The target is a PIN domain-containing protein from Actinomycetota, possibly one domain of it: MRGQEAEPRVLLSVVLSDANILFPRVLRDYVLYAMAHQLIRVSWSREILHEAVEHLIDKVEGFDDAAGERLVRAMNGTFPHSQVDLTAEAMAAVADFTLIDEDDRHVIAAAVAADATILCSDDRKGFPPEVMEALGIEWVTSDAMLCTLVEEAPETMLKVHRSAVSRLRGATDASTIAALRGAKAERTADLMEILLQQS

The starting binder is a nanobody (VHH): QLQLQESGPGLVKPSETLSLTCTVSGGSISILHGRWGWIRQPPGKGLEWIGHIYVSGYAIYEPSLENRVTISVDTSKNQFSLKLSSVTAADTAVYYCARIRSERRVDHRGQGTLVTVSS

Backbone model:
Amino acid sequence: MRGQEAEPRVLLSVVLSDANILFPRVLRDYVLYAMAHQLIRVSWSREILHEAVEHLIDKVEGFDDAAGERLVRAMNGTFPHSQVDLTAEAMAAVADFTLIDEDDRHVIAAAVAADATILCSDDRKGFPPEVMEALGIEWVTSDAMLCTLVEEAPETMLKVHRSAVSRLRGATDASTIAALRGAKAERTADLMEILLQQS
Amino acid sequence: QLQLQESGPGLVKPSETLSLTCTVSGGSISILHGRWGWIRQPPGKGLEWIGHIYVSGYAIYEPSLENRVTISVDTSKNQFSLKLSSVTAADTAVYYCARIRSERRVDHRGQGTLVTVSS
């Protein structure tokens, strides 16, 4: 039986991404380009992508349902193994937990369905520690996750940053760093700024 | 243009099940983003959110109704439905189907159908 890992990479488990990681352009770009470089394996559900698109429609002038459909198709086309379905077993596994917001239950179910050991979300209240511990899932913020990637693979994360800049019209190093800070990825922004000065 | 239309009986006897269907036209519920749900307006009162469902089948309901309500989706018919069991006179209301956004905001709504619970 042959192993699946043929090259060095940052060792992370399967990460289930909440919508608030995917809806901000800078976070989405960093995560997706990092996944393209095989630093991280990230999963999402149809429901999570729909929530990310809803936020884009609400916040971005001119972003409509058609643009959302194109984004979803592009993400799933590029990463065809990232989308998981909310199975009956996964929903049953999370059905009896007490949550602050019932709209977060499907995210936890998606993490179970993905066999994820990490759930990445910037919603501090949505994922109570006792629930996460019972499921064997570690909750992390976008900043914590991205910091880990920068520390483990700085050269690759420079390539990720440069892709994010080059693929967004009008973006610069400075504007991209500012976007990371605006998205609460403050320490990631500090680390990347240092790396950019040294390169 | 996206349009939603309620259908179902306007009169339901106490203790029976209220059953309504929403037919969506001008767009596909399997493609469009959002949640599909039901709200109601009892006589002389404001709008009340009943619940909503994602196309995957994941539903969220108003806690006071949770034990009596079921919302389902049928993508092959471009429809979603409401069943409310064990009805009483308090369930008399105009019922609306809706496309529901984050934080329970409604961006598309049907014209509404009056359901009266009466013996």
């Amino acid at each position: 039986m042959r192993g699946q890992e043929a090259e060095p990479r940052v060792l992370l488990s399967v990460v289930l991404s909440d919508a608030n990681i995917l809806f901000p352009r800078v976070l989405r770009d960093y995560v997706l380009y990092a996944m393209a470089h095989q630093l991280i394996r990230v999963s999402w559900s149809r429901e999570i992508l729909h929530e990310a698109v809803e936020h884009l429609i609400d916040k971005v002038e001119g972003f409509d349902d058609a643009a959302g459909e194109r984004l979803v198709r592009a993400m799933n086309g590029t990463f065809p193994h990232s989308q998981v379905d909310l199975t009956a077993e996964a929903m049953a596994a999370v059905a009896d937990f007490t949550l602050i917001d019932e709209d977060d239950r499907h995210v936890i179910a998606a993490a179970v369905a993905a066999d994820a050991t990490i759930l990445c979300s910037d919603d501090r209240k949505g994922f109570p520690p006792e629930v996460m511990e019972a499921l064997g899932i570690e909750w992390v913020t976008s900043d914590a996750m991205l910091c880990t990637l920068v520390e483990e693979a700085p050269e690759t994360m420079l390539k990720v940053h440069r892709s994010a800049v080059s693929r967004l019209r009008g973006a610069t190093d400075a504007s991209t760093i500012a976007a990371l800070r605006g998205a609460k990825a403050e320490r990631t922004a500090d680390l990347m700024e240092i790396l950019l000065q040294q390169s | 243009q996206l349009q939603l239309q309620e259908s179902g009986p306007g009169l339901v006897k106490p203790s029976e099940t209220l059953s309504l269907t929403c037919t969506v036209s001008g767009g596909s519920i399997s493609i469009l983003h959002g949640r599909w749900g039901w709200i109601r307006q009892p006589p002389g009162k404001g709008l009340e959110w009943i619940g909503h469902i994602y196309v995957s089948g994941y539903a969220i309901y108003e806690p006071s109704l949770e034990n009596r309500v079921t919302i389902s989706v049928d993508t092959s018919k471009n429809q979603f439905s409401l069943k409310l069991s064990s009805v009483t006179a308090a369930d008399t209301a105009v019922y609306y189907c809706a496309r529901i956004r984050s934080e329970r905001r409604v961006d598309h709504r049907g014209q509404g159908t009056l359901v009266t619970v009466s013996s």

The site is mostly helical and strongly acidic. Target residues E47, E51, E54 and D58 line one stretch, with nonpolar V53, I57 and V72 nearby, while L86, M91 and H106 form a patch near acidic D101, E102 and D103. Numbering runs sequentially along each chain and follows no antibody scheme. All structures here are predicted, and the binding outcomes are computed from their interfaces rather than measured.

## Candidate 1

How does the starting design respond to L32->Y/Y54->D/Y58->F, spanning CDR1 and CDR2?

It underperforms in silico. Beforehand, binder L32 rests on target D65, binder Y54 lies against target E47 and hydrogen-bonds to E51, and binder Y58 meets target M91 and H106. The candidate cannot be placed reliably, so its contacts are unknown. An aspartate facing two glutamates is a plausible liability, though the three mutations are not separated.

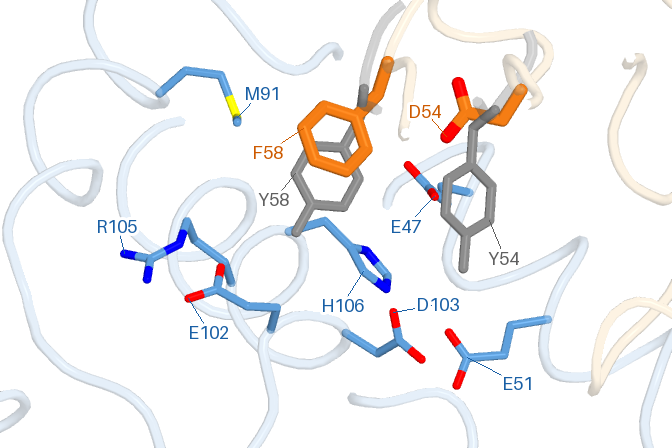
Y58->F and Y54->D are shown with old side chains in gray, new ones in orange, and target residues including E47, E51, M91 and H106 in blue. Each close-up shows one of several predicted models, with close polar atoms joined by dashes; the discussion ignores those that don't recur across predictions.

## Candidate 2

What follows from R35->N/V55->D/S102->E, one mutation in each CDR?

Predicted binding is weaker than for the start, and no dependable pose emerges. Binder R35 originally forms salt bridges with target E51 and E54, while binder V55 and S102 only graze the site. The candidate removes a positive charge and adds two negative ones, which probably suits this acidic surface poorly.

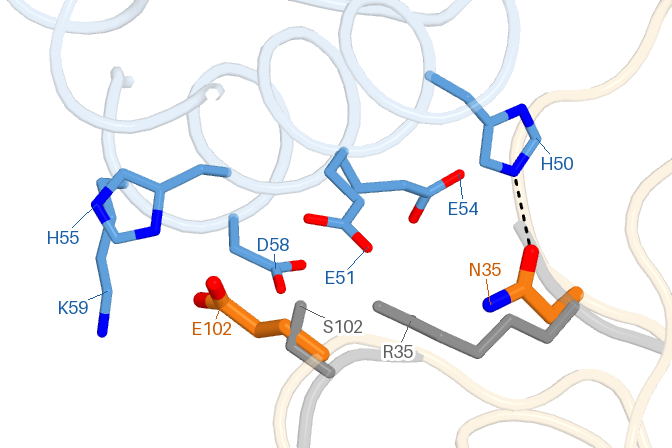
S102->E and R35->N appear with target H50, E51, E54, H55 and D58.

## Candidate 3

What does R35->L in CDR1 do by itself?

Predicted binding is about the same, so the start remains the running best. Leucine gives up the salt bridges to target E51 and E54 and leans on target H50. Binder H33 shifts from target H50 and G68 toward D65, and binder R101 forms a salt bridge with target E54. That replacement may explain why the arginine at 35 is dispensable here.

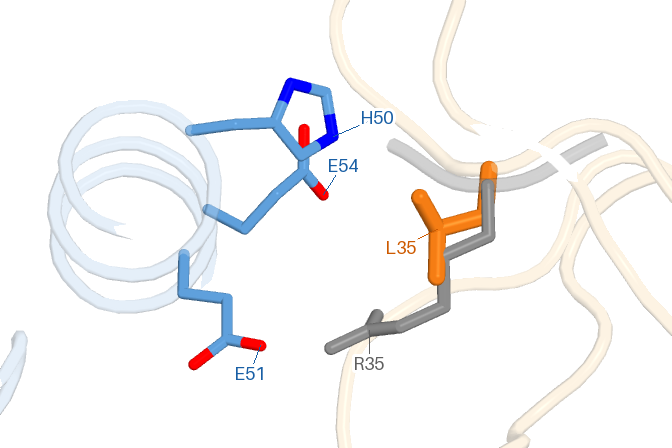
R35->L is shown beside target H50, E51 and E54.

## Candidate 4

How does Y58->F in CDR2 fare alone?

It outperforms the start in silico and becomes the running best. Removing the hydroxyl costs a hydrogen bond to the backbone of target E102, but the ring stays against target M91 and H106. Binder H52 gains a hydrogen bond to target D103, and binder H33 trades target G68 for E54 and I57. Nonpolar contact seems to matter more at position 58 than the hydroxyl does. The loss in candidate 1 therefore probably involves its other mutations.

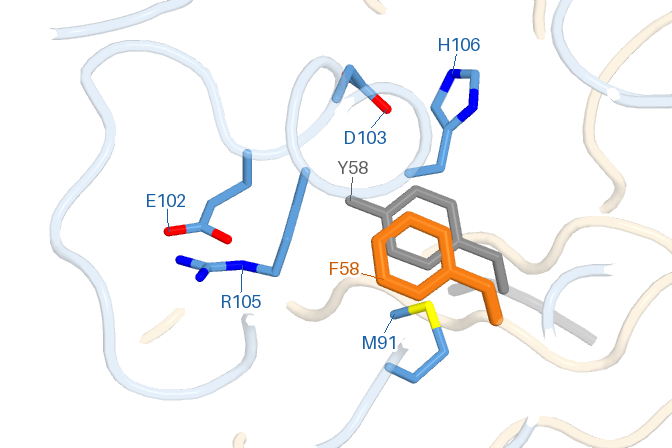
Y58->F is shown among target M91, E102, D103 and H106.

## Candidate 5

With F58 carried forward, what is the effect of H33->F in CDR1?

Predicted binding is stronger, and the mutation joins the running best. Histidine touches target H50, V53, E54 and I57 and hydrogen-bonds to D65. Phenylalanine keeps H50, V53 and I57 and also lies against target D65, G68, E69 and V72, suggesting that a larger, nonpolar ring fills this surface better. The backbones of binder S30 and G34 gain hydrogen bonds to target R46 and E54 respectively, while binder H52 loses its bond to target D103.

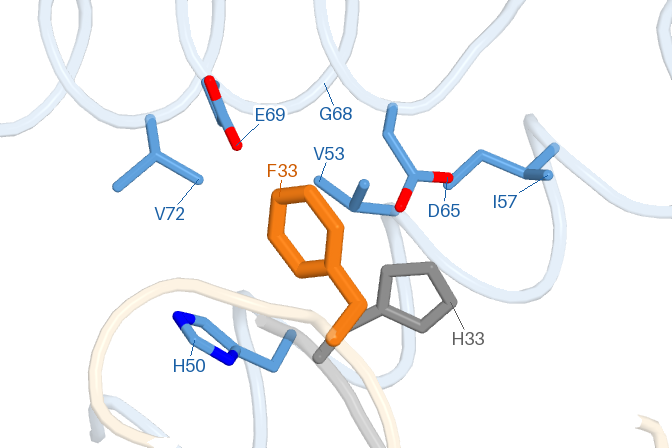
H33->F is shown with target H50, V53, I57, D65, G68, E69 and V72.

## Candidate 6

Where does V55->R/S56->K/R101->W, in CDR2 and CDR3, leave the design?

It underperforms the running best by a wide margin in silico. Before the change, binder V55 sits against target R46, binder S56 hydrogen-bonds to target E47, and binder R101 lies along target E54. No reliable pose is available afterward. Three larger side chains may crowd the interface, and an arginine at 55 may repel target R46.

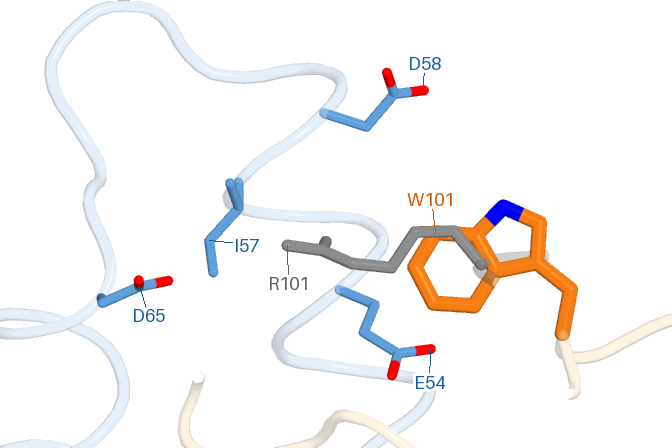
R101->W appears with target E54, I57, D58 and D65.

## Candidate 7

What comes of L32->E/G34->S/Y54->Q in CDR1 and CDR2?

Predicted binding is far weaker. Binder residue 32 stays peripheral, and the backbone hydrogen bond of residue 34 moves from target E54 to H50. Binder Q54 also turns to H50, abandoning the tyrosine's contact with target E47 and its bond to E51. Binder S30, R99 and R101 lose their respective contacts with target R46, D65 and E54. The missing tyrosine and added negative charge may both contribute.

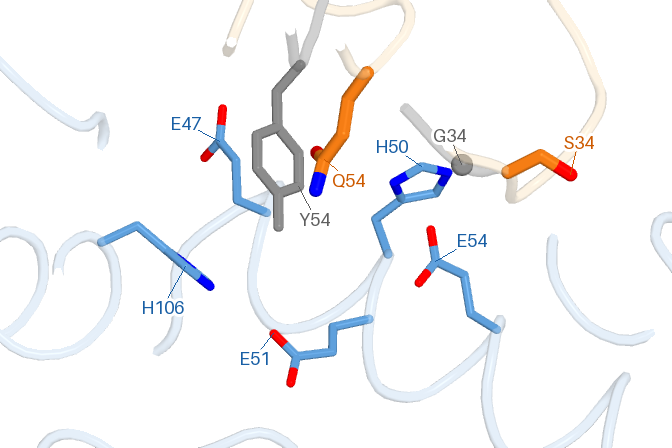
Y54->Q and G34->S are shown near target E47, H50, E51 and E54.

## Candidate 8

How does I31->A/H52->E/I60->K, again in CDR1 and CDR2, compare with the running best?

It underperforms in silico. Binder I60 touches target E102 and D103, whereas lysine keeps only D103, forming a salt bridge. Binder H52 skims that same aspartate, but E52 finds no steady partner. In CDR1, the backbone of A31 bonds to target R46 and binder L32 settles onto target H50, E69 and V72. Meanwhile, binder F33 loses target G68 and V72, and binder G34 loses its bond to target E54. The new contacts apparently fail to offset these losses.

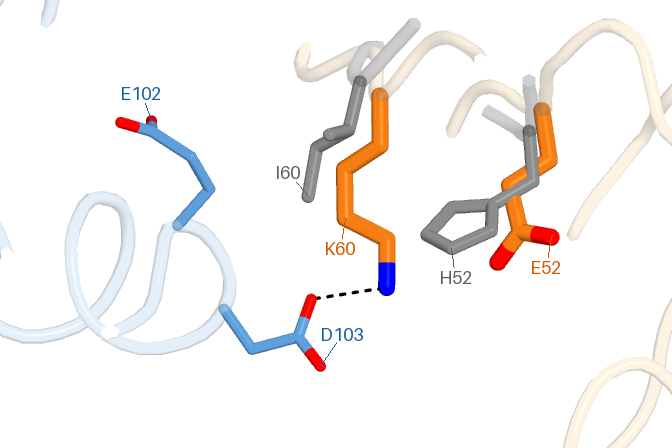
I60->K and H52->E appear beside target E102 and D103.

## Candidate 9

What happens with F33->H/R101->N/R104->N in CDR1 and CDR3?

Predicted binding is much weaker, with no trustworthy pose. The candidate undoes the phenylalanine favored in candidate 5 and removes two binder arginines: R101, which rests on target E54, and R104, which forms a salt bridge with target D103. Reduced nonpolar contact and reduced charge complementarity probably add up.

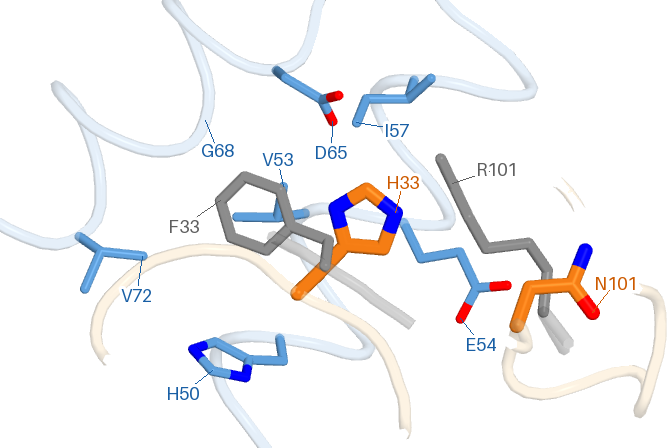
F33->H and R101->N are shown with target H50, V53, E54, I57 and V72.

## Candidate 10

What does Y54->F in CDR2 do to predicted binding?

It makes it weaker. The ring still meets target E47 and now touches H50, but without the hydroxyl it cannot hydrogen-bond to target E51. The CDR1 backbone bonds shift from target R46 and E54 to D65 and H50, and binder I60 leaves target E102. Since only the hydroxyl is removed, its bond to a carboxylate appears useful here, unlike the backbone bond once made by binder Y58.

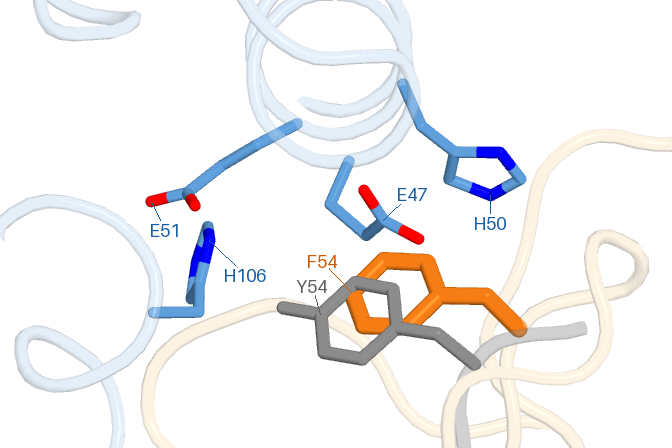
Y54->F is shown with target E47, H50, E51 and H106.

## Candidate 11

How does the single CDR3 mutation S102->Y turn out?

It roughly matches the running best in silico and is not carried forward at this point. The backbone hydrogen bond to target E54 persists, and the new ring reaches target H55. The position seems to have room for an aromatic side chain, although that added contact brings no clear predicted gain.

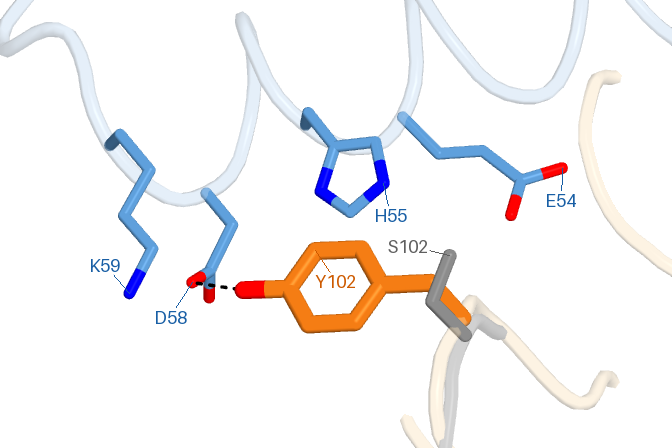
S102->Y appears near target E54, H55, D58 and K59.

## Candidate 12

What is the result of F58->L/S102->Y/R105->Y in CDR2 and CDR3?

The candidate outperforms the running best in silico, and all three mutations are kept. Binder L58 retains the phenylalanine's contacts with target L86, M91 and H106 and adds E47. Binder Y102 keeps the backbone bond to target E54 while lying against target F23, E51 and H55. Binder Y105 rests on target D58 in place of a salt bridge. The CDR1 backbone bonds move to target D65 and H50, and binder I60 leaves target D103. Better overall packing is a reasonable inference, but no single mutation can take the credit.

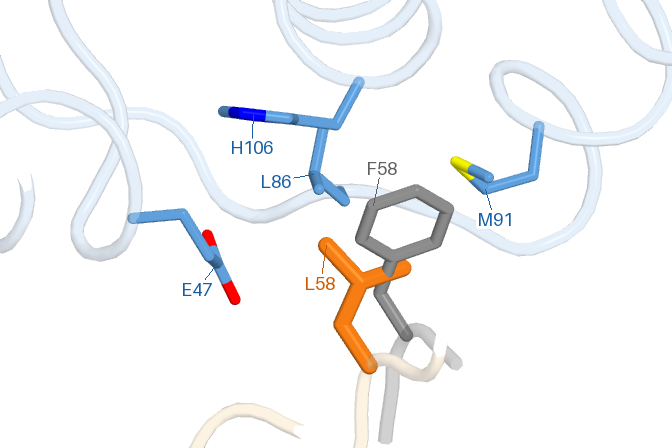
F58->L is shown among target E47, L86, M91 and H106.

## Candidate 13

On this new running best, what does R101->Q in CDR3 do?

Predicted binding becomes far weaker. The arginine lies along target E54 and D58 and forms a salt bridge with D58, whereas neutral glutamine keeps only the E54 contact. New contacts from binder L32 and R99 to target D65 do not compensate. The charge and reach of R101 appear important, perhaps especially now that binder residue 105 no longer offers D58 a positive partner.

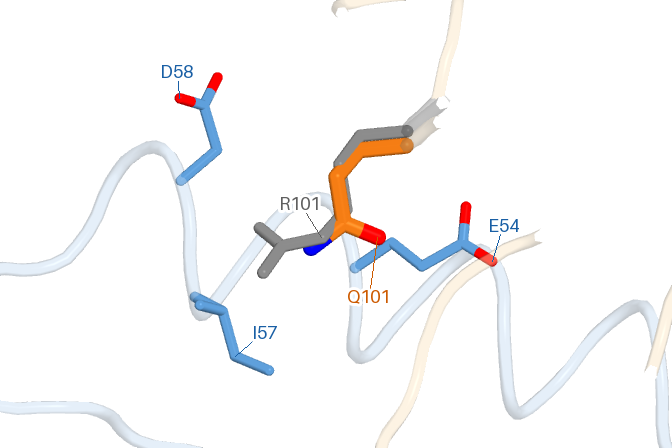
R101->Q is shown beside target E54, I57 and D58.

## Candidate 14

How does the design fare with R35->E/Y54->A/Y61->S in CDR1 and CDR2?

It underperforms heavily in silico, and its placement is uncertain. Glutamate replaces an arginine paired with target E51 and E54, so repulsion is likely at a position that tolerates neutral leucine in candidate 3. Alanine removes the ring lying against target E47, H50 and E51, along with the hydrogen bond to E51. Binder Y61 only brushes target E102, so its replacement may matter less.

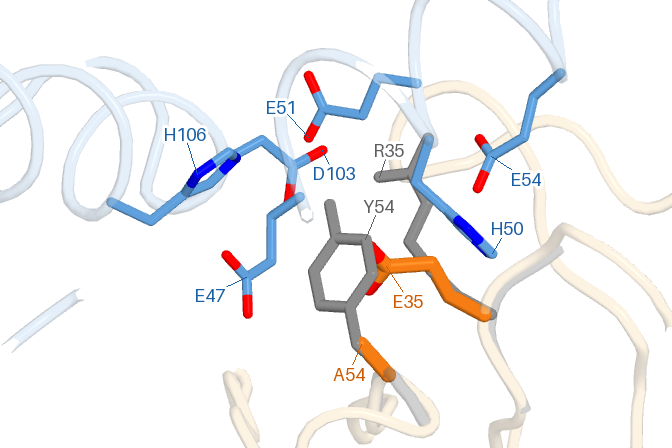
Y54->A and R35->E are laid onto the earlier design's pose, near target E47, H50, E51 and E54.

## Candidate 15

What is the effect of I60->R in CDR2?

Predicted binding is much weaker, so isoleucine stays. Arginine keeps the contact with target E102, hydrogen-bonds to its backbone and adds a salt bridge with target D103. These local contacts do not explain the outcome. Elsewhere, binder G34 loses its bond to target H50 and binder Y54 loses packing against target H50 and E51, so the longer side chain may nudge the nanobody out of position.

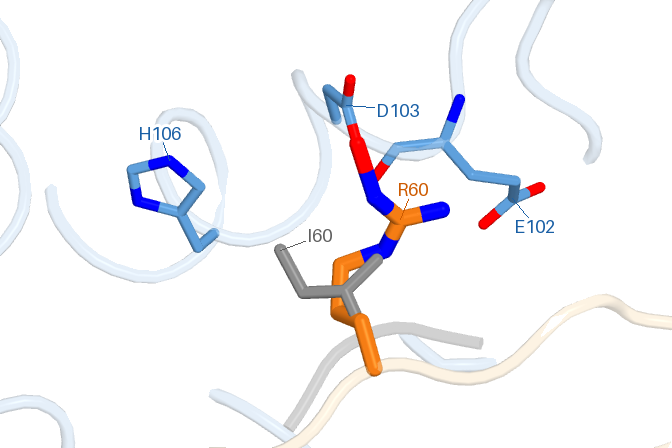
I60->R appears with target E102, D103 and H106.

## The overall best

Candidate 12 ranks highest, with predicted binding far stronger than the start's and a confidently modelled interface. It carries H33->F/Y58->L/S102->Y/R105->Y: QLQLQESGPGLVKPSETLSLTCTVSGGSISILFGRWGWIRQPPGKGLEWIGHIYVSGLAIYEPSLENRVTISVDTSKNQFSLKLSSVTAADTAVYYCARIRYERYVDHRGQGTLVTVSS

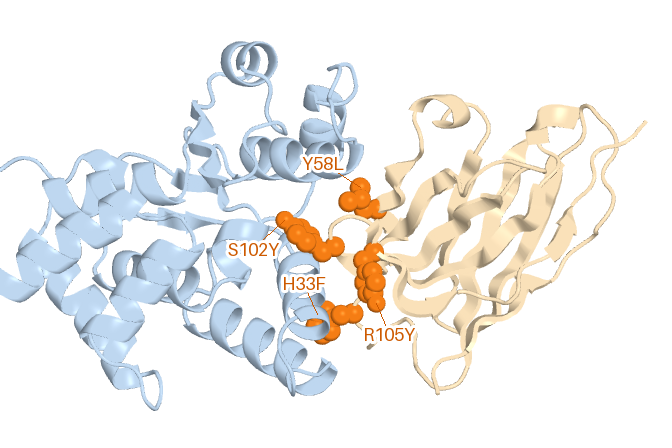
The whole complex shows the target in pale blue and the binder in pale orange, with side chains that differ from the start as orange spheres.

## What this target wants

The predictions favor nonpolar anchors set among polar partners for the target's acids. Binder position 33 suits a phenylalanine against target V53, I57 and V72, and position 58 suits leucine or phenylalanine against target L86, M91 and H106. Position 54 favors tyrosine, whose hydroxyl reaches target E51, and position 101 favors arginine beside target E54 and D58. Tyrosines at 102 and 105 are favored in combination with L58. Binder S56 and R104 supply further modelled polar contacts, though neither is tested alone, and R35 can give way to leucine in the starting design.

The predictions disfavor removing the hydroxyl at 54 or the arginine at 101, and every candidate that adds an acidic residue underperforms, although always alongside other mutations. Positive charge also needs the proper place: at position 60, isoleucine is favored over arginine despite the extra modelled salt bridge.